Mutating a nanobody against a DUF4404 family protein

The target was a DUF4404 family protein from Alcaligenaceae, possibly one domain of it: MTIVKSDGGIVDACAEQAALLSKRAHKEALSGAALDAEVAALLDGFRQQIGRSGSDVEPEDVTRKLATRLRLYADTLYDEMPEAKEVLLRLAEGVERQEA

The starting nanobody, numbered sequentially along its chain, was: QVQLVESGGGLVQAGGSLRLSCAASGSFFRILGMGWYRQAPGKQRELVAVIDDDGSPLYADSVEGRSTISSDNAKNTVYLQLSSLKPEDTAVYYCNAKVLFRRGSSGYDTYWGQGTQVTVSS

Computed backbone of the complex, before any changes:
């Protein structure tokens, strides 16, 4: 199953990175500490990309849109792939908390 | 409550094209995403395409390169253009919407249309 990316900026780029980790988690059955480390690194990367988005886009708006996109992917494309769905939901939750 | 009304289904020959439409109506704050699923006889329902409120599409592998999803947010309407149709595309196509009823809510509710039949003959 492949995600087809549209034109876009930071939300599209971060969502693509999330989908790549999610597909890898599904195919390789990633779990435990290795998966936790990759999720944490990706969340840190999202924070940095959102922080560099420029002055014309509010970070809170980008954060909200990214979390919505990740939950949409989990509920549609990856609904029947438990490992991928869990990764997306963890990333969405992490983004919503703004913990980075 | 939200109603989804599909249109555009029908009978078409292999190699042909169809454009499906789905209009959402009712009381809501925002539609976060709309999309299409299909269910062939004897098979489970599967995703075809979804588009979010920024217009970013997502396609299943089975229709990649042969479909285009688009939206008109002012009309709360989503369109699915199917081309190079094959007999295996025969299915009931269902519209789907992810709806937010209040600003600030963290979750959404999912609504389905009743479906429209697409039949591709050889």
């Amino acid at each position: 199953m492949t995600i087809v990316k549209s034109d876009g900026g930071i939300v599209d780029a971060c969502a693509e990175q999330a989908a790549l980790l999610s597909k890898r988690a599904h195919k390789e059955a990633l779990s435990g500490a290795a998966l936790d480390a990759e999720v944490a690194a990706l969340l840190d990367g999202f924070r940095q990309q959102i922080g560099r988005s420029g002055s014309d886009v509010e970070p809170e708006d980008v954060t909200r849109k990214l979390a919505t996109r990740l939950r949409l992917y989990a509920d549609t494309l990856y609904d029947e792939m438990p490992e991928a769905k869990e990764v997306l939901l963890r990333l969405a939750e992490g983004v919503e908390r703004q913990e980075a | 409550q939200v109603q989804l009304v599909e249109s555009g289904g029908g009978l078409v020959q292999a190699g042909g094209s169809l454009r499906l439409s789905c209009a959402a109506s009712g009381s809501f704050f925002r539609i976060l995403g709309m999309g299409w699923y299909r269910q062939a006889p004897g098979k489970q329902r599967e995703l075809v395409a979804v588009i979010d409120d920024d217009g970013s599409p997502l396609y299943a592998d089975s229709v990649e390169g042969r479909s285009t999803i688009s939206s008109d947010n002012a009309k709360n309407t989503v369109y699915l253009q199917l081309s190079s149709l094959k007999p295996e595309d025969t299915a009931v196509y269902y519209c789907n919407a992810k709806v937010l009823f209040r600003r600030g809510s963290s979750g959404y509710d999912t609504y389905w249309g009743q479906g429209t039949q697409v039949t591709v003959s050889s």

Nothing was measured in a laboratory, so every structure and outcome here is a computed prediction.

The first candidate carried Asp54→Ser/Leu58→Ile, both in the binder's CDR2. Asp54 had formed a salt bridge with the target's Lys65, and Leu58 had rested against its Tyr73 and Leu77. Basically, the pair pushed predicted binding upward, and this became the parent, the design on which further mutations were made. Ser54 only grazed Lys65 and Arg69, while Ile58 kept both hydrophobic partners. The binder's Tyr108 also gained packing on the target's Arg71 and Leu72. Neither mutation could be credited alone.

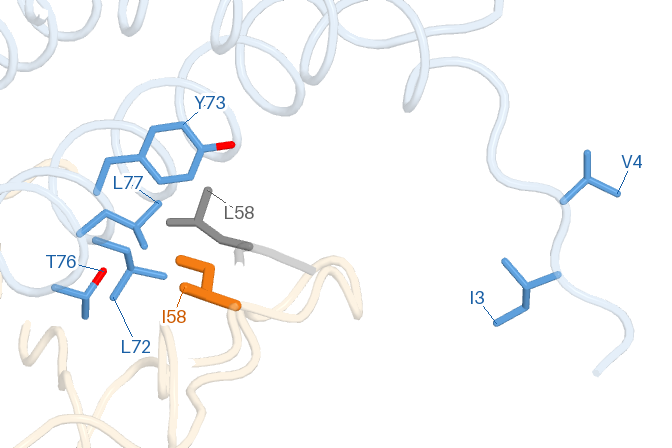
Leu58→Ile near the target's Tyr73 and Leu77, with the old side chain gray, the new one orange and target residues blue. Here and below, any dashes link polar atoms that lie close in one sampled model; only those that persist from model to model count as bonds in the text.

Ser56→Tyr replaced a CDR2 residue that hydrogen-bonded to the target's Arg69. Against the parent, modelled affinity was higher, and the mutation was kept. Tyr56 lay against Arg69, suggesting that a broad ring along the arginine was worth more than the small hydroxyl's hydrogen bond.

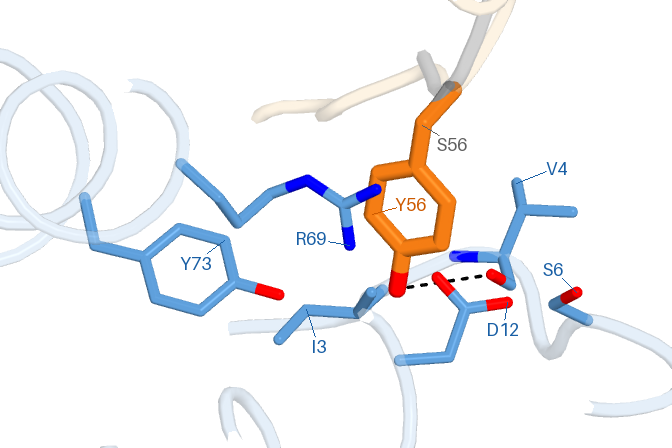
Ser56→Tyr with the target's Asp12, Arg69 and Tyr73.

Asp52→Asn removed the charge from a CDR2 residue salt-bridged to the target's Arg69. Predicted affinity turned out far lower, and the parent stayed. The complex could not be modelled with confidence. Since asparagine is nearly the same size as aspartate, the missing carboxylate was the likely cause.

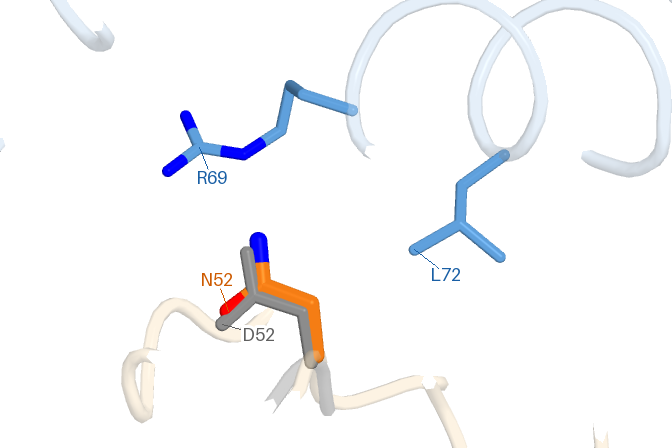
Asp52→Asn laid onto the parent's pose, with the target's Arg69 and Leu72.

Leu32→Asn/Gly107→Arg altered CDR1 and CDR3 together. Leu32 had lightly brushed the target's Arg64 and Thr68, and Gly107 its Arg71 and Glu96. Computed binding seemed weaker than the parent's, and both mutations were dropped. Asn32 packed on Thr68, while Arg107 paired with the target's Glu93 but also approached its positive Arg71. Repulsion may have outweighed the new salt bridge, though losing the leucine or the flexible glycine could also have mattered.

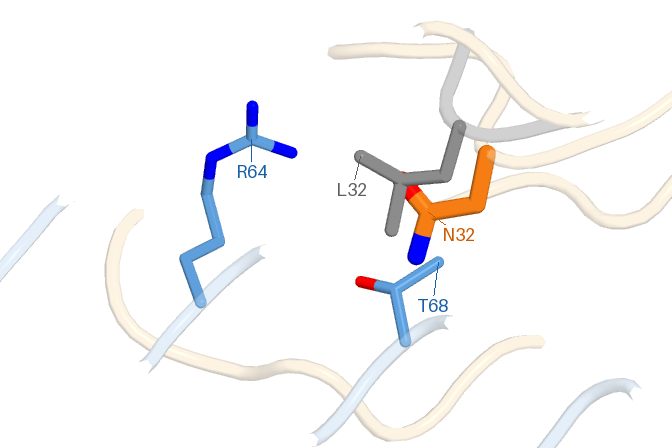
Leu32→Asn with the target's Arg64 and Thr68.

Tyr59→Gly stripped the side chain from a CDR2 residue in only marginal contact with the target's Leu77. The mutation pushed predicted binding downward and was discarded. Gly59 was just as marginal, so its contacts explained little. Glycine may have loosened the strand carrying the binder's Ile58.

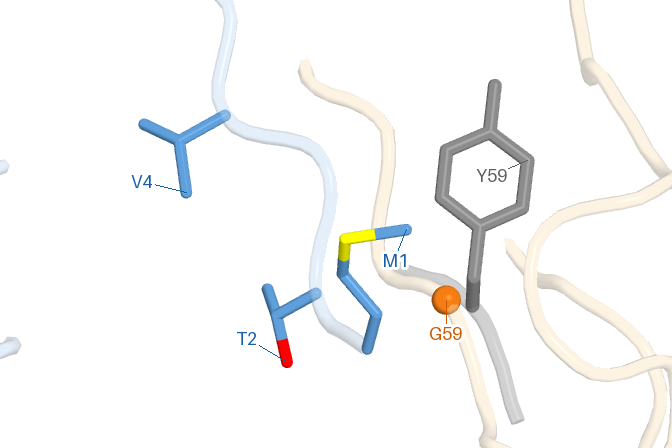
Tyr59→Gly with the target's Met1, Thr2 and Val4.

Tyr56→Gln exchanged the ring on the target's Arg69 for a flexible amide. Relative to the parent, expected affinity was lower, so tyrosine stayed. Gln56 still lay against Arg69, but presumably offered a poorer surface than a flat aromatic ring.

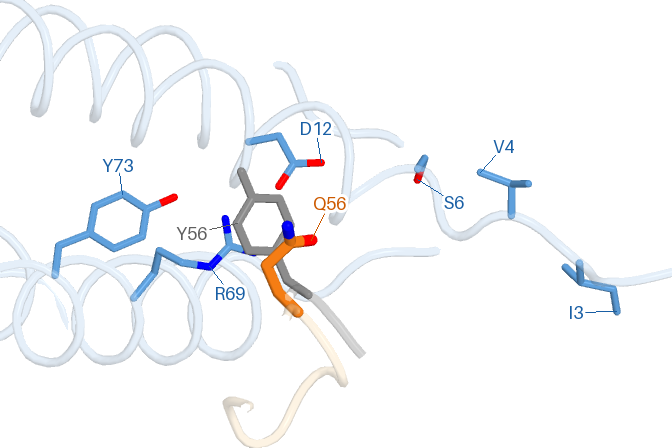
Tyr56→Gln with the target's Asp12, Arg69 and Tyr73.

Next came Asp53→Tyr/Tyr108→Asp. In CDR2, Asp53 had formed a salt bridge with the target's Arg64. In CDR3, Tyr108 had packed on the target's Arg71, Leu72 and Asp75, hydrogen-bonding to the Arg71 backbone and to Asp75. Modelled affinity turned out far lower, and the pair was rejected. No reliable pose emerged. Losing the salt bridge or placing an acid near Asp75 could each have been responsible.

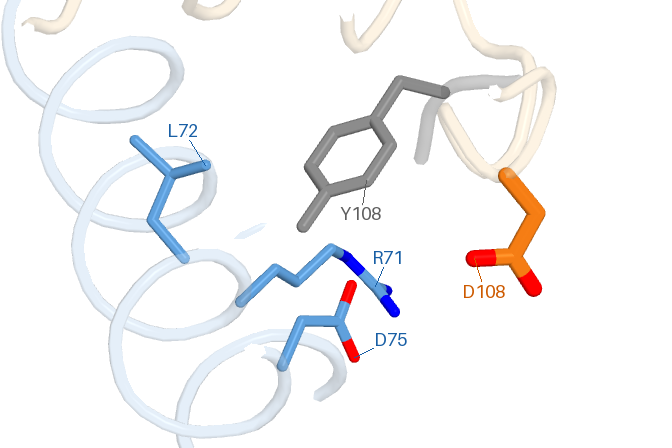
Tyr108→Asp laid onto the parent's pose, with the target's Arg71, Leu72 and Asp75.

Tyr108→Glu changed only that CDR3 tyrosine, with its packing and hydrogen bonds around the target's Arg71 and Asp75. Predicted binding seemed far weaker than the parent's, and tyrosine was retained. Glu108 made just a glancing contact with Arg71. A carboxylate was probably both repelled by Asp75 and ill suited to nonpolar packing.

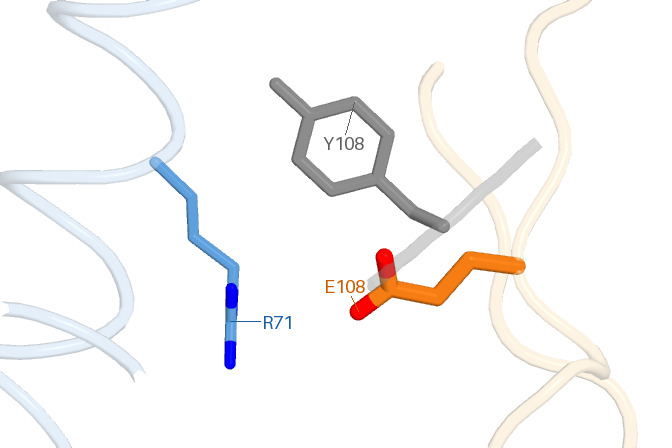
Tyr108→Glu with the parent laid onto the new pose, beside the target's Arg71.

Asp53→Ala trimmed away the binder's salt-bridge partner for the target's Arg64. It pushed computed binding sharply downward and was not kept. Ala53 had no lasting contact with the target, and the binder's Tyr108 lost its hydrogen bond to the target's Arg71 backbone. This suggested that the salt bridge was an anchor, and that its loss could have contributed to the result for Asp53→Tyr/Tyr108→Asp.

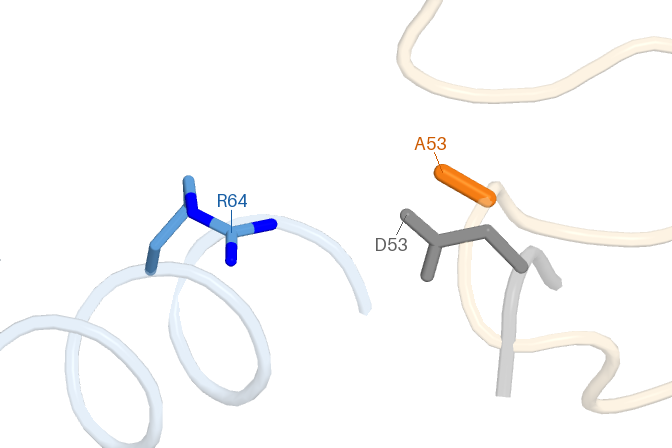
Asp53→Ala with the target's Arg64.

Tyr56→Val put a short, branched side chain in place of the ring on the target's Arg69. Compared with the parent, predicted affinity was much lower, and the mutation was dropped. The binder's placement became uncertain. Hydrophobicity alone was evidently not enough: valine probably lacked tyrosine's reach, and it could not hydrogen-bond as serine had.

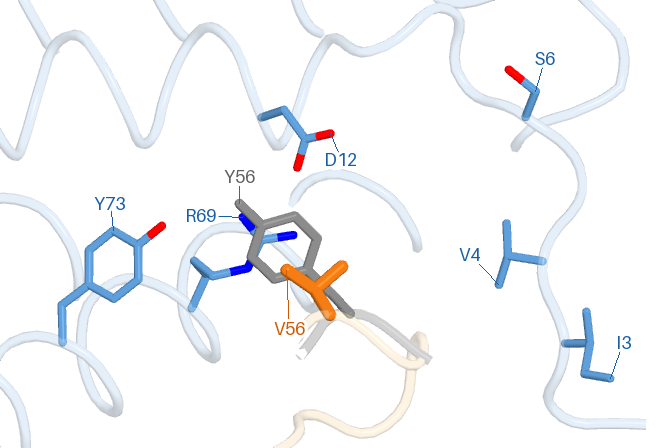
Tyr56→Val with the target's Asp12, Arg69 and Tyr73.

Tyr108→Leu substituted an aliphatic side chain for the tyrosine that packed on the target's Arg71, Leu72 and Asp75 and bonded to two of them. Expected affinity turned out higher, making this the new parent. Leu108 rested on Asp75, and the binder's Arg30 gained a hydrogen bond to the target's Thr68. The tyrosine's hydrogen bonds were apparently dispensable. A smaller nonpolar residue may have let the binder settle better without introducing glutamate's charge.

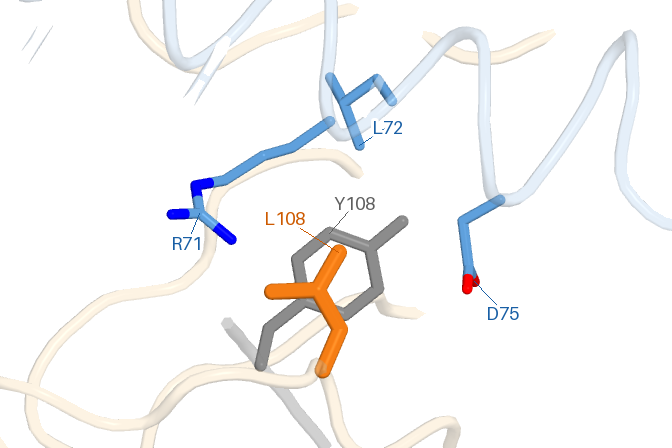
Tyr108→Leu with the parent laid onto the new pose, beside the target's Arg71, Leu72 and Asp75.

Ile58→Pro changed the CDR2 residue resting on the target's Tyr73 and Leu77. Modelled binding seemed far weaker than the parent's, so isoleucine remained. No trustworthy complex was obtained. Proline lacks a backbone NH and restricts the chain, so it may have distorted the strand as well as shrinking the hydrophobic contact.

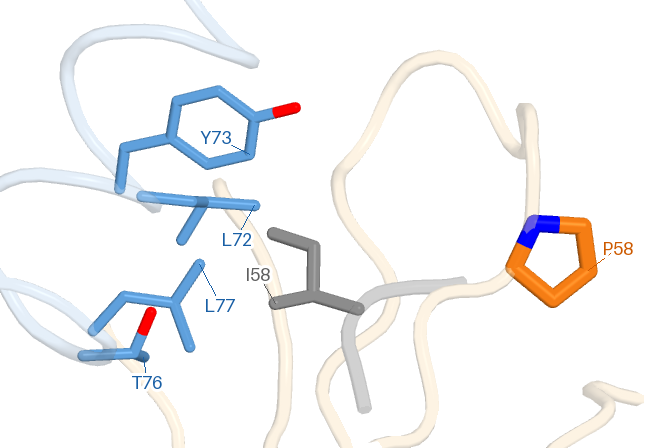
Ile58→Pro laid onto the parent's pose, with the target's Leu72, Tyr73 and Leu77.

Lys98→Tyr replaced a CDR3 lysine that lay along the target's Leu72 and Asp75 and formed a salt bridge with the latter. This drove predicted binding far downward and was rejected. Tyr98 still touched Leu72 and hydrogen-bonded to Asp75, but the binder shifted, losing contacts that included the bridge from its Asp53 to the target's Arg64. A bulky neutral ring apparently could not stand in for a slender, charged chain.

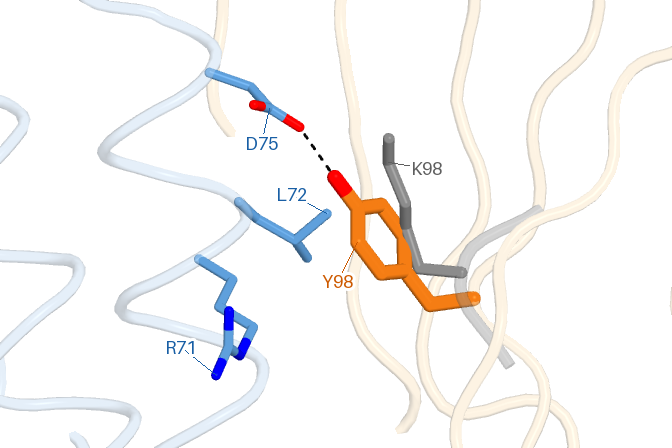
Lys98→Tyr with the parent laid onto the new pose, beside the target's Arg71, Leu72 and Asp75.

Tyr56→Ser restored the starting residue in place of the ring on the target's Arg69. Against the parent, computed affinity was lower, and tyrosine stayed. Ser56 now scarcely reached Arg69, which supported the inference that the ring's broad contact mattered.

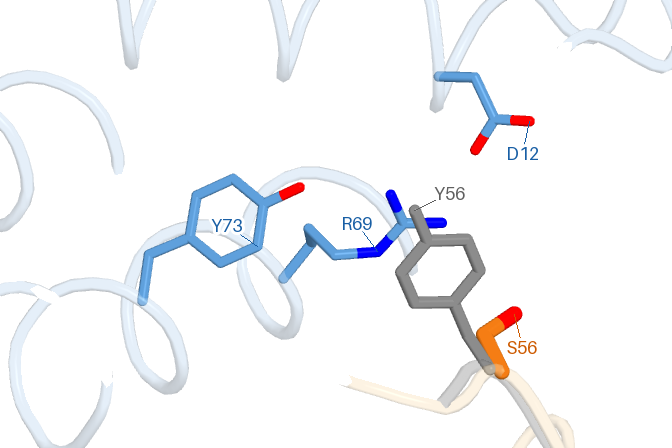
Tyr56→Ser with the target's Asp12, Arg69 and Tyr73.

Asp52→Tyr enlarged a CDR2 residue that, in this parent, only skimmed the target's Thr68, Arg69 and Leu72. Predicted affinity turned out far lower, and the mutation was discarded. As with asparagine, no convincing pose was found. Both replacements removed the charge, so an acid near Arg69 probably mattered even without a steady salt bridge, and the ring may also have crowded the site.

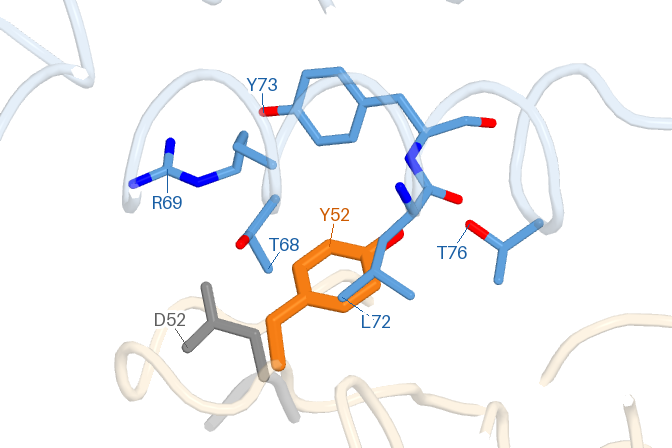
Asp52→Tyr laid onto the parent's pose, with the target's Thr68, Arg69 and Leu72.

Arg30→Tyr changed a CDR1 residue that hydrogen-bonded to the target's Thr68 and pressed against its like-charged Arg64. Modelled binding seemed about level with the parent's, and the parent was retained. Tyr30 hydrogen-bonded to Arg64, and the binder's Lys98 gained packing on the target's Thr76. Relief from repulsion may have been offset by the lost Thr68 bond or the ring's bulk.

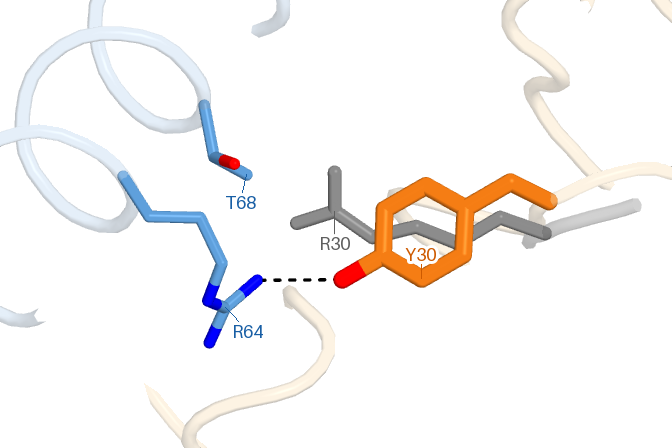
Arg30→Tyr with the target's Arg64 and Thr68.

Arg30→Asn put a small amide at the same position, in place of the arginine touching the target's Arg64 and Thr68. It pushed predicted binding upward and was kept. Asn30 made no persistent target contact, but the binder's Val50, Lys98 and Leu100 gained packing on the target's Leu72, Thr76 and Arg71, respectively. Tyrosine had also removed the charge without a gain, so small size probably helped the other residues seat themselves.

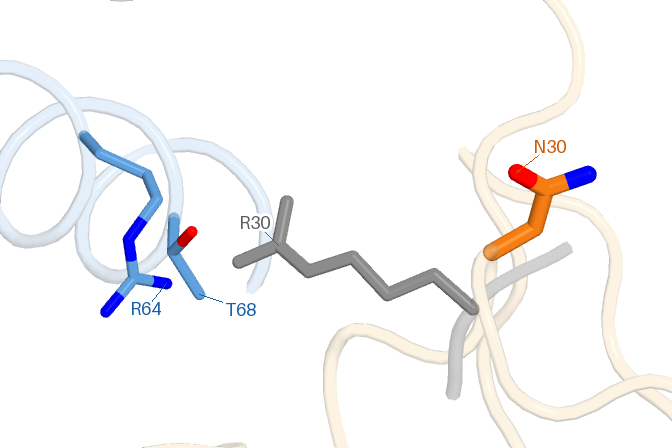
Arg30→Asn with the target's Arg64 and Thr68.

That candidate was the best overall, carrying Arg30→Asn/Asp54→Ser/Ser56→Tyr/Leu58→Ile/Tyr108→Leu. Its interface was modelled with confidence, and its predicted binding was far better than the starting design's.

Its sequence was: QVQLVESGGGLVQAGGSLRLSCAASGSFFNILGMGWYRQAPGKQRELVAVIDDSGYPIYADSVEGRSTISSDNAKNTVYLQLSSLKPEDTAVYYCNAKVLFRRGSSGLDTYWGQGTQVTVSS

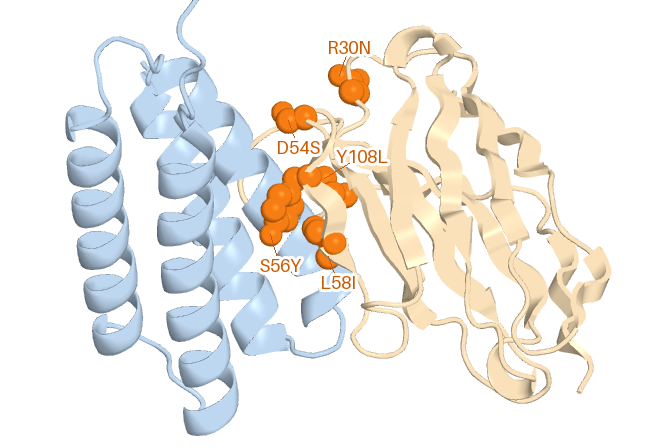
The final complex, with the target pale blue, the binder pale orange and side chains that differ from the start as orange spheres.

The predictions favored a binder that matched the charges on this helical surface while covering its nonpolar patch. They favored aspartate at binder positions 52 and 53, near the target's Arg69 and Arg64, tyrosine at 56 lying on Arg69, and lysine at 98 paired with Asp75. The patch formed by the target's Leu72, Tyr73, Thr76 and Leu77 was covered by the binder's aliphatic Val50 and Ile58. Leucine was preferred at 108, against Arg71 and Asp75, and a small neutral residue at 30. In the final model, binder residues 103 to 106 added polar contacts with the target's Arg71, Glu93 and Glu99, though no mutation tested them.

The predictions disfavored losing the charges at binder positions 52, 53 or 98, replacing the ring at 56 with a smaller side chain, and putting an acid at 108, proline at 58 or glycine at 59. Positive residues beside the target's arginines also looked worth avoiding, on less direct evidence.